The target was the abortive phage infection protein from Bacillus.

Target sequence: MDKELANTILDQLKNGEIKEYVVTKDVFYTFREVVVNREDFKHFIGNAQRGGQVIYTYSETPRS

Starting antibody Fv, numbered sequentially along each chain (H: heavy, L: light): VH: EVQLVESGAEVKKPGSSVKVSCKASGDTFNGYEFSWVRQAPGQGLEWMGGIITFLDLTNYAQKFQGRVTITADESTSTAYMELSSLRSEDTAVYYCARAENDDDRDSVDNGALDVWGQGTTVTVSS VL: QSALTQPASVSGSLGQSVTISCTGSSSDVTPNMDVSWYQQHPGKAPNLMIYDDKRASGVSNRFSGSKSGNTASLTISGLQAEDEADYYCSSITVKGNIVFGGGTKLTVL

Folding the sequences together gives this model.
């Protein structure tokens, strides 16, 4: 996972090309670093999942 | 009620190690992030590191990198922090704390520590 | 030195309002990230009071948080004697490290 790929995935989540993206431990901090540097970062919701995954989705209403 | 219960006070010699435990009550251990924060006498709060339990993924403050090891045991709902090569400057109260949000903070990227242990006093002296 | 700068002390009279500032001083602390506020009485663990602009569960509505640019503020209205404590701001860095301000001692006169 590099920063360019992470941004492409986040754009796909934002524009609805994908509804969710599964992040595993080996890419988590790379993915998170890209998310938090975006202007729309609060629109992305990382849901912790049992089984060692974080599922990212996009919300039209930003979290506070 | 959510509680974090830490192990008892420790007196250590310079050059040794200490391992502090933090037991979470109830259903609060899995799916959360736990941090270790210390406070030297008369000083402010200092984050040492944390663990994302469901990923088994650790992160350490640069100051403690190479000296601190944070682990978790899901079967006992217990997090651990081990600090090696102790010095007198490591004399402090060591807190464990949990990152959990209300309904608006169901994301793993918020960093707010909403539940704290009672603190473990570690004294390092010759 | 912390990436978050707080005044060392503030004071206010009973029934008045006080504001404690927290200013980011490092590129590692993104302006997009929430700022949290903790209250600590002597000999006690810190308590989460505010995360971003929301009160933690059970916290009086006398406590409020706000943010403008790279400065977050904790405002305590209707000061009471039990508000005398140390207050810490906190944020999370782009690399996932939690950072604390140096703390502010609030004295209630």
């Amino acid at each position: 996972m590099d920063k360019e790929l992470a941004n492409t995935i986040l754009d796909q989540l934002k524009n609805g090309e994908i509804k969710e993206y599964v992040v595993t431990k080996d890419v988590f901090y790379t993915f998170r670093e890209v998310v938090v540097n975006r202007e729309d970062f609060k629109h992305f919701i990382g849901n912790a999942q049992r089984g060692g995954q974080v599922i990212y989705t996009y919300s039209e209403t930003p979290r506070s | 009620e959510v509680q974090l219960v830490e192990s008892g006070a420790e007196v250590k010699k310079p050059g040794s190690s200490v391992k502090v435990s933090c037991k979470a009550s109830g259903d609060t251990f899995n799916g959360y992030e736990f941090s270790w924060v210390r406070q030297a006498p008369g000083q402010g709060l200092e984050w040492m590191g944390g663990i994302i339990t469901f990923l088994d993924l650790t992160n350490y403050a640069q100051k403690f990198q190479g000296r601190v090891t944070i682990t978790a045991d899901e079967s006992t709902s217990t997090a651990y922090m081990e600090l090696s090569s102790l010095r007198s400057e490591d004399t402090a109260v060591y807190y464990c704390a949990r990152a959990e949000n209300d309904d608006d903070r169901d994301s793993v990227d918020n960093g707010a520590l909403d539940v704290w242990g009672q603190g473990t006093t570690v004294t390092v002296s010759s | 030195q912390s990436a978050l700068t707080q005044p060392a002390s503030v004071s206010g009279s009973l029934g008045q309002s006080v504001t404690i500032s927290c200013t980011g001083s490092s590129s590692d602390v993104t302006p997009n990230m929430d700022v949290s506020w903790y209250q600590q009485h002597p000999g006690k663990a810190p308590n989460l009071m505010i995360y971003d602009d929301k009160r933690a569960s059970g916290v009086s509505n006398r406590f409020s948080g706000s943010k403008s640019g790279n400065t977050a503020s904790l405002t305590i209205s209707g000061l009471q004697a039990e508000d005398e404590a140390d207050y810490y701001c906190s944020s999370i860095t782009v690399k996932g490290n939690i950072v604390f301000g140096g703390g502010t001692k609030l004295t209630v006169l």

All structures and effects on binding described here were computed, and none was tested experimentally.

## Step 1: H:D106T

H:Asp106, in CDR-H3, only grazed target Ile45, Gly46 and Asn47. Once H:D106T was made, the binder was predicted to grip about as tightly as the starting design, which remained the reference. The threonine hydrogen-bonded to target Asn47, but this brought no evident benefit.

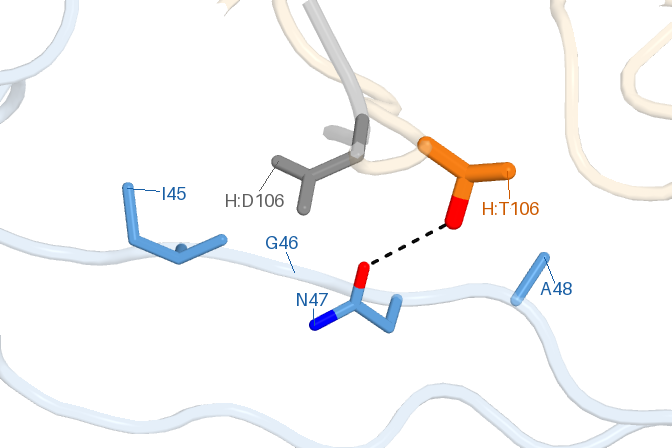
H:D106T near Ile45, Gly46, Asn47 and Ala48, with the old side chain gray, the new one orange and target residues blue. Only one of the repeated predictions is pictured each time, with dashes for its possible hydrogen bonds; only those that persist from model to model count as bonds in the text.

## Step 2: H:E100R

H:Glu100, in CDR-H3, had no lasting contact with the target. In the H:E100R variant, predicted recognition improved, and it became the reference. The arginine hydrogen-bonded to the backbone of target Ser64, probably because its long side chain offered donors that glutamate lacked.

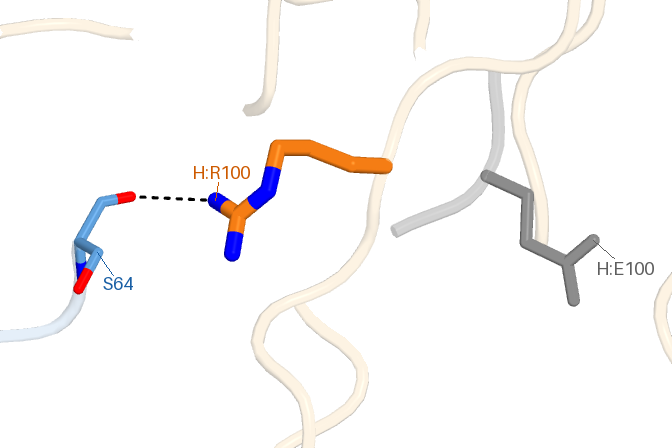
H:E100R beside target Ser64.

## Step 3: H:D109F

H:Asp109, in CDR-H3, formed a salt bridge with target Arg63. I called H:D109F a loser for predicted binding and kept the reference. The phenylalanine merely brushed target Arg32, and although H:Asp106 took over the bridge, H:Arg100 lost its bond to target Ser64. The ring seemed to unsettle the loop while adding little packing.

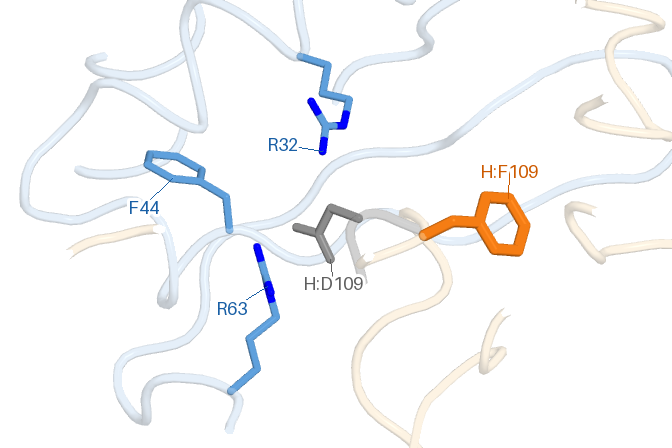
H:D109F with target Arg32, Phe44 and Arg63.

## Step 4: L:V94K

L:Val94, in CDR-L3, rested against target Val36 and made a backbone hydrogen bond to target Arg32. The L:V94K variant probably bound less strongly, as modeled, and was dropped. The lysine gave up both contacts and lay against target Asn37. A flexible, charged chain may have suited the nonpolar patch less well than valine.

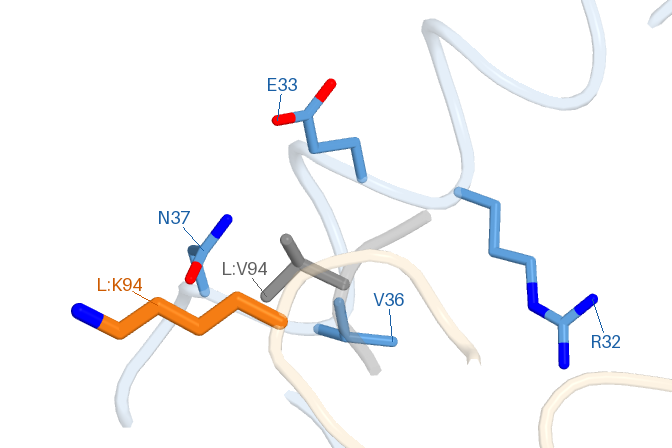
L:V94K with target Arg32, Glu33, Val36 and Asn37.

## Step 5: H:I52V+H:D102L

H:Ile52, in CDR-H2, touched target Phe28, while H:Asp102, in CDR-H3, lay against target Arg63 and hydrogen-bonded to the backbone of Ser64. Once both substitutions were made, the predicted grip was far looser, and neither was kept. The complex could not be modeled reliably, so contacts could not explain the drop or assign it to either substitution.

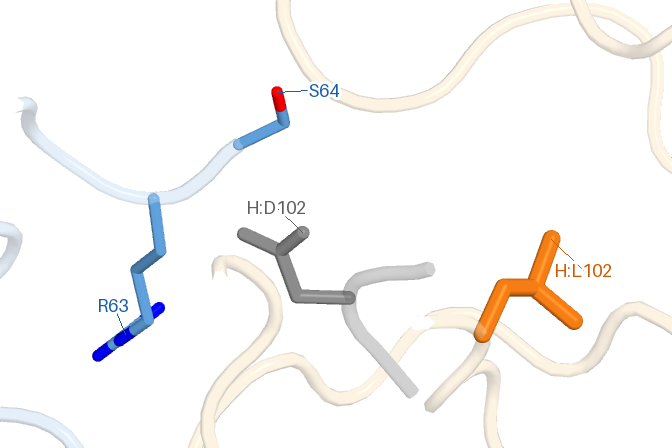
H:D102L near target Arg63 and Ser64, with the variant laid onto the reference pose.

## Step 6: L:T93E

L:Thr93, in CDR-L3, hydrogen-bonded to target Arg32 through its backbone. In the L:T93E variant, computed recognition was poorer, so the reference stood. The glutamate found no stable partner, and neighboring L:Val94 lost its contacts with target Arg32 and Val36. This suggested that the loop had shifted, with no charge pairing to compensate.

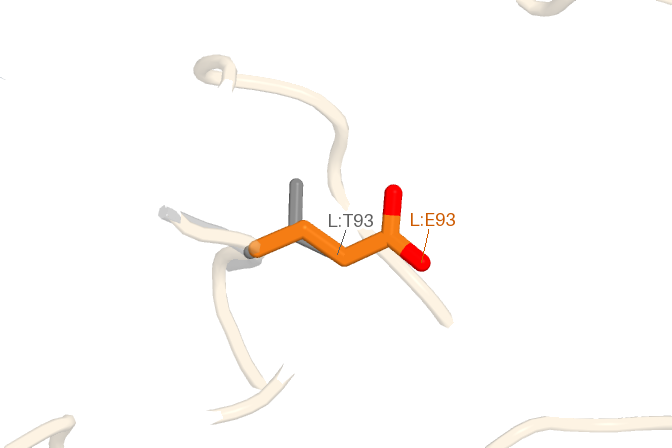
L:T93E, with no target residue near enough to draw.

## Step 7: H:D109L+L:V94T

These substitutions replaced H:Asp109, paired with target Arg63, and L:Val94, which touched target Arg32 and Val36. I rated the pair a loser for predicted binding and discarded it. The leucine packed against target Arg32 and Phe41, while the threonine only skimmed Glu33, Val36 and Asn37. The new packing apparently failed to repay the lost contacts, though neither substitution was tested alone.

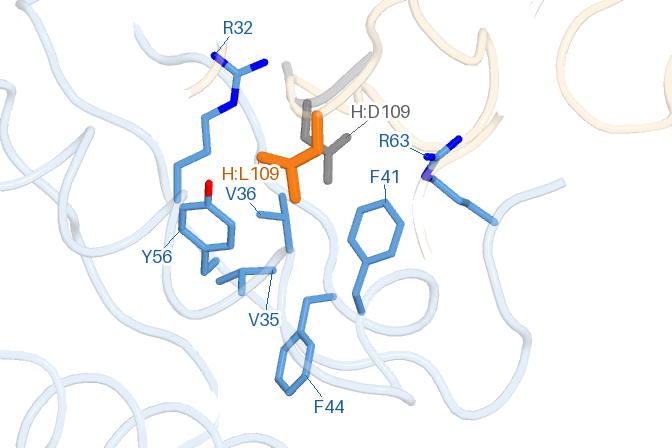
H:D109L among target Arg32, Val36, Phe41, Tyr56 and Arg63.

## Step 8: H:D102N

H:Asp102 contacted target Arg63 and the backbone of Ser64. By prediction, the H:D102N variant probably bound less strongly, and aspartate was retained. The asparagine still touched Arg63 but lost the hydrogen bond to Ser64. Since the two side chains are similar in size, the carboxylate itself likely mattered here.

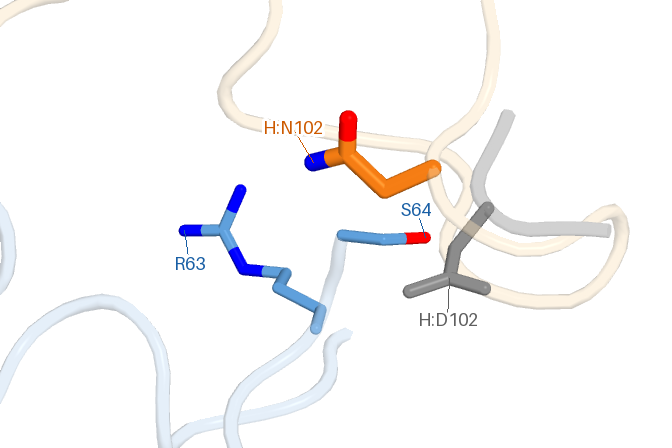
H:D102N beside target Arg63 and Ser64.

## Step 9: H:V108I

H:Val108, in CDR-H3, sat against target Phe28 and Ala48 and shared a backbone hydrogen bond with Gly46. Once H:V108I was made, the expected grip was about as tight as before, and valine stayed. The isoleucine preserved these contacts and also reached target Val54. The site seemed to have room for an extra carbon without rewarding it.

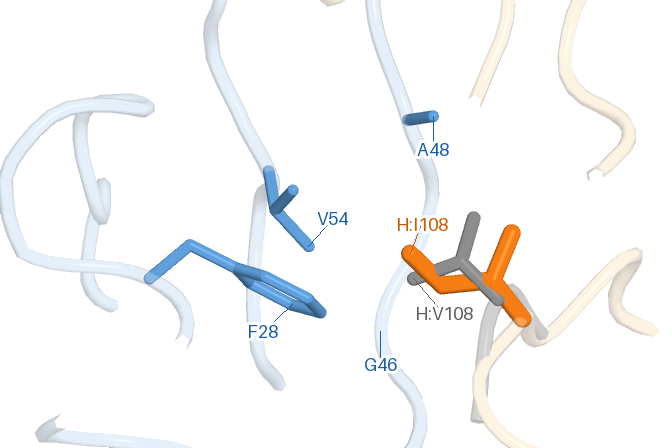
H:V108I with target Phe28, Gly46, Ala48 and Val54.

## Step 10: H:D109I+L:I92K

H:Asp109 bridged to target Arg63, and L:Ile92, in CDR-L3, leaned on target Arg32. In the double variant, predicted recognition about equaled that of the reference, which was kept. H:Ile109 packed against target Tyr56 and made a backbone hydrogen bond to Arg32, while L:Lys92 brought a like charge close to that arginine. Gains and penalties may have canceled, and the H:Asp109 bridge appeared dispensable in this combination.

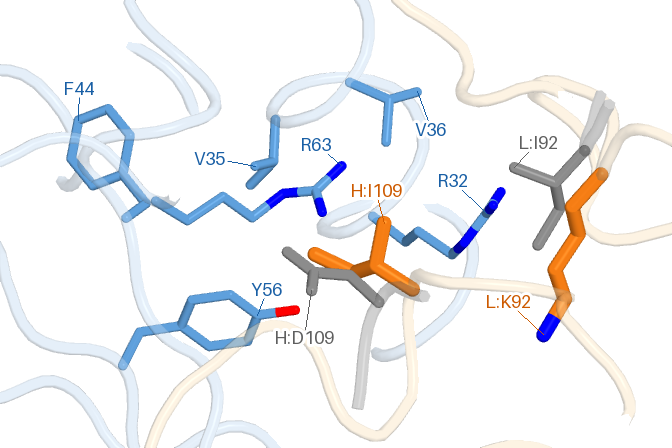
H:D109I+L:I92K with target Arg32, Val36, Tyr56 and Arg63.

## Step 11: H:L57W

H:Leu57, in CDR-H2, lay against target Phe28 and Tyr29. I judged H:L57W a loss for modeled binding and set it aside. The tryptophan spread across target Thr24, Lys25, Phe28, Gly52, Gln53 and Val54, but H:Leu55 lost its contacts with Lys25 and Val54. The bulky ring probably gained surface at its neighbor's expense.

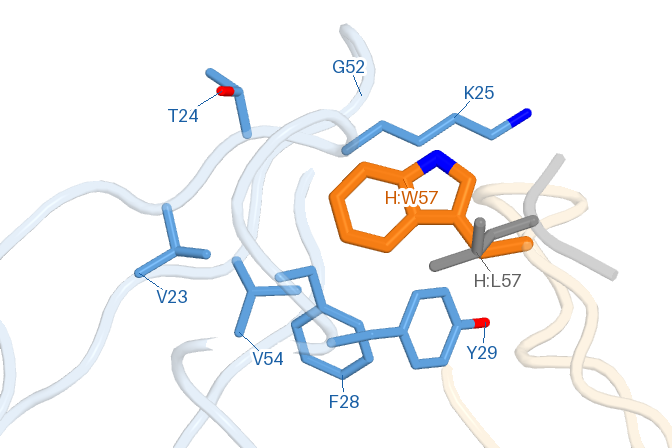
H:L57W among target Thr24, Lys25, Phe28, Tyr29, Gly52 and Val54.

## Step 12: H:G111F

H:Gly111, in CDR-H3, made no consistent target contact. The H:G111F variant was predicted to bind far more strongly and became the reference. The ring packed against target Arg32, Val36 and Phe41, and H:Glu33 gained a salt bridge to Arg32. Phenylalanine likely filled a space that glycine had left open, burying a largely nonpolar patch on the target's helices.

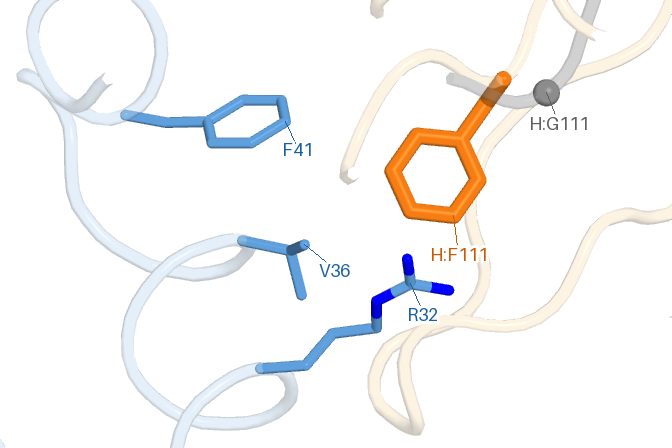
H:G111F with target Arg32, Val36 and Phe41.

## Step 13: H:F54I+H:D109N

H:Phe54, in CDR-H2, covered target Ala48, Gln49 and Arg50. H:Asp109 now formed a salt bridge with target Arg32, touched Phe41, and hydrogen-bonded to Tyr56 and, through its backbone, Arg63. With both substitutions made, the computed grip was about unchanged, so the reference stood. Isoleucine covered the same residues as phenylalanine, whereas asparagine kept only Phe41 and Tyr56. The contacts did not explain why losing both arginines carried no net cost.

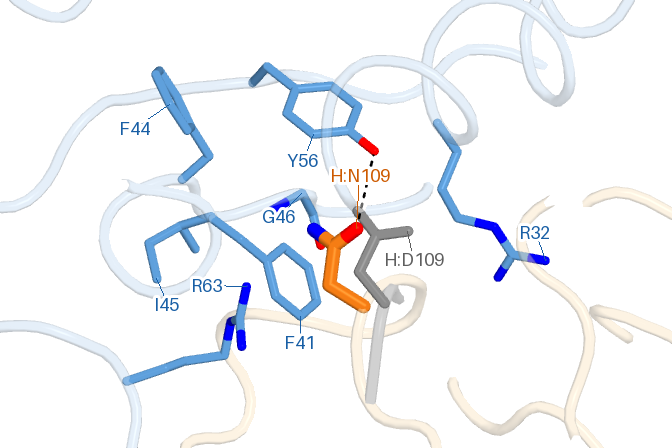
H:D109N with target Arg32, Phe41, Tyr56 and Arg63.

## Step 14: H:F54I+H:T58A

H:Phe54, still over target Ala48, Gln49 and Arg50, was changed together with CDR-H2 residue H:Thr58, whose backbone hydrogen-bonded to target Tyr29. In this variant, predicted recognition improved, and it became the reference. Isoleucine retained the packing, while alanine hardly reached Tyr29. No new contact accounted for the gain, and neither substitution could be credited alone.

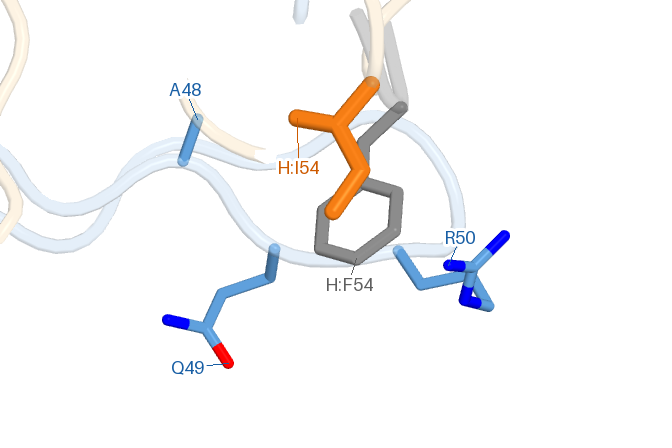
H:F54I beside target Ala48, Gln49 and Arg50.

## Step 15: H:D109Q+L:T30F

H:Asp109 engaged target Arg32, Phe41, Tyr56 and Arg63, and L:Thr30, in CDR-L1, touched target Val36. I counted the pair a loser for predicted binding and left it out. Glutamine added a hydrogen bond to the backbone of target Phe44 but lacked the salt bridge, while phenylalanine reached Val36 and Asn37. H:Asp102 and H:Val108 lost their bonds to the target backbone, so a disturbed CDR-H3 was a plausible cause, though either substitution could have been responsible.

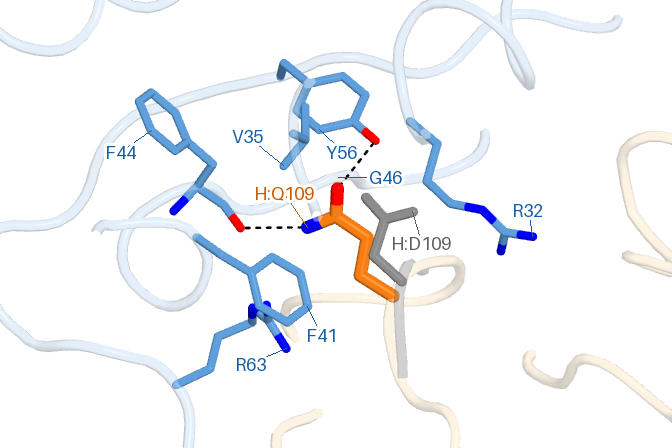
H:D109Q among target Arg32, Phe41, Phe44, Tyr56 and Arg63.

## Step 16: L:K95R

L:Lys95, in CDR-L3, formed a salt bridge with target Glu33. The L:K95R variant probably bound about as strongly, by prediction, and lysine stayed. The arginine kept the positive charge but scarcely met Glu33, suggesting that a close bridge here contributed little.

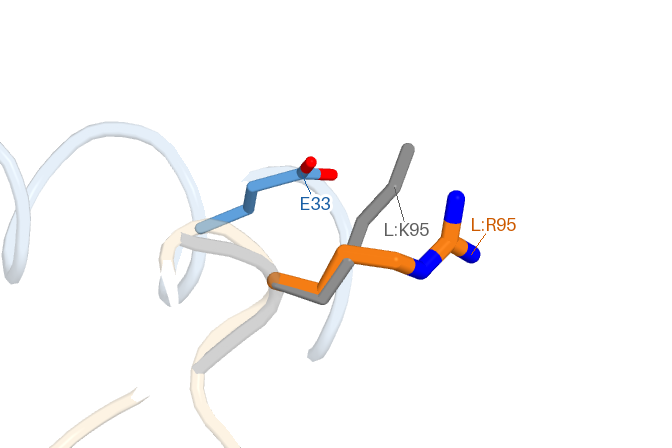
L:K95R beside target Glu33.

## Final design

The best design came from step 14 and carried H:F54I+H:T58A+H:E100R+H:G111F. It was predicted to bind far better than the start, with a confidently modeled interface.

Final sequence: VH: EVQLVESGAEVKKPGSSVKVSCKASGDTFNGYEFSWVRQAPGQGLEWMGGIITILDLANYAQKFQGRVTITADESTSTAYMELSSLRSEDTAVYYCARARNDDDRDSVDNFALDVWGQGTTVTVSS VL: QSALTQPASVSGSLGQSVTISCTGSSSDVTPNMDVSWYQQHPGKAPNLMIYDDKRASGVSNRFSGSKSGNTASLTISGLQAEDEADYYCSSITVKGNIVFGGGTKLTVL

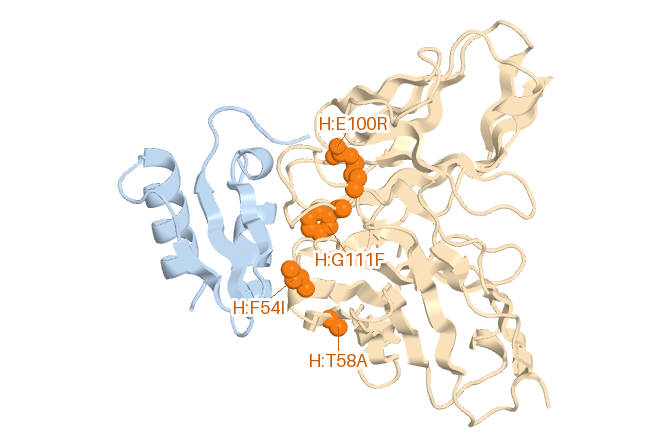
The final complex, with the target pale blue, the binder pale orange and side chains that differ from the start as orange spheres.

## What the predictions favored

The clearest preference was for phenylalanine over glycine at H:111, against target Arg32, Val36 and Phe41. Medium-sized aliphatic residues at H:52, H:54, H:55, H:57 and H:108 covered the surface around target Phe28 and Ala48, with isoleucine at H:54 favored alongside alanine at H:58.

The target's Arg63 and Ser64 were best served by polar partners, namely arginine at H:100 and aspartate at H:102. H:Glu33 and H:Asp109 paired with target Arg32. No replacement at H:109 improved predicted binding, although isoleucine and asparagine were tolerated in combinations.

The predictions argued against bulky rings at H:57 and H:109, removing the carboxylate at H:102, and placing glutamate at L:93 or lysine at L:94. Added bulk did best where it covered unused target surface, and extra contacts alone were no guarantee of a predicted gain.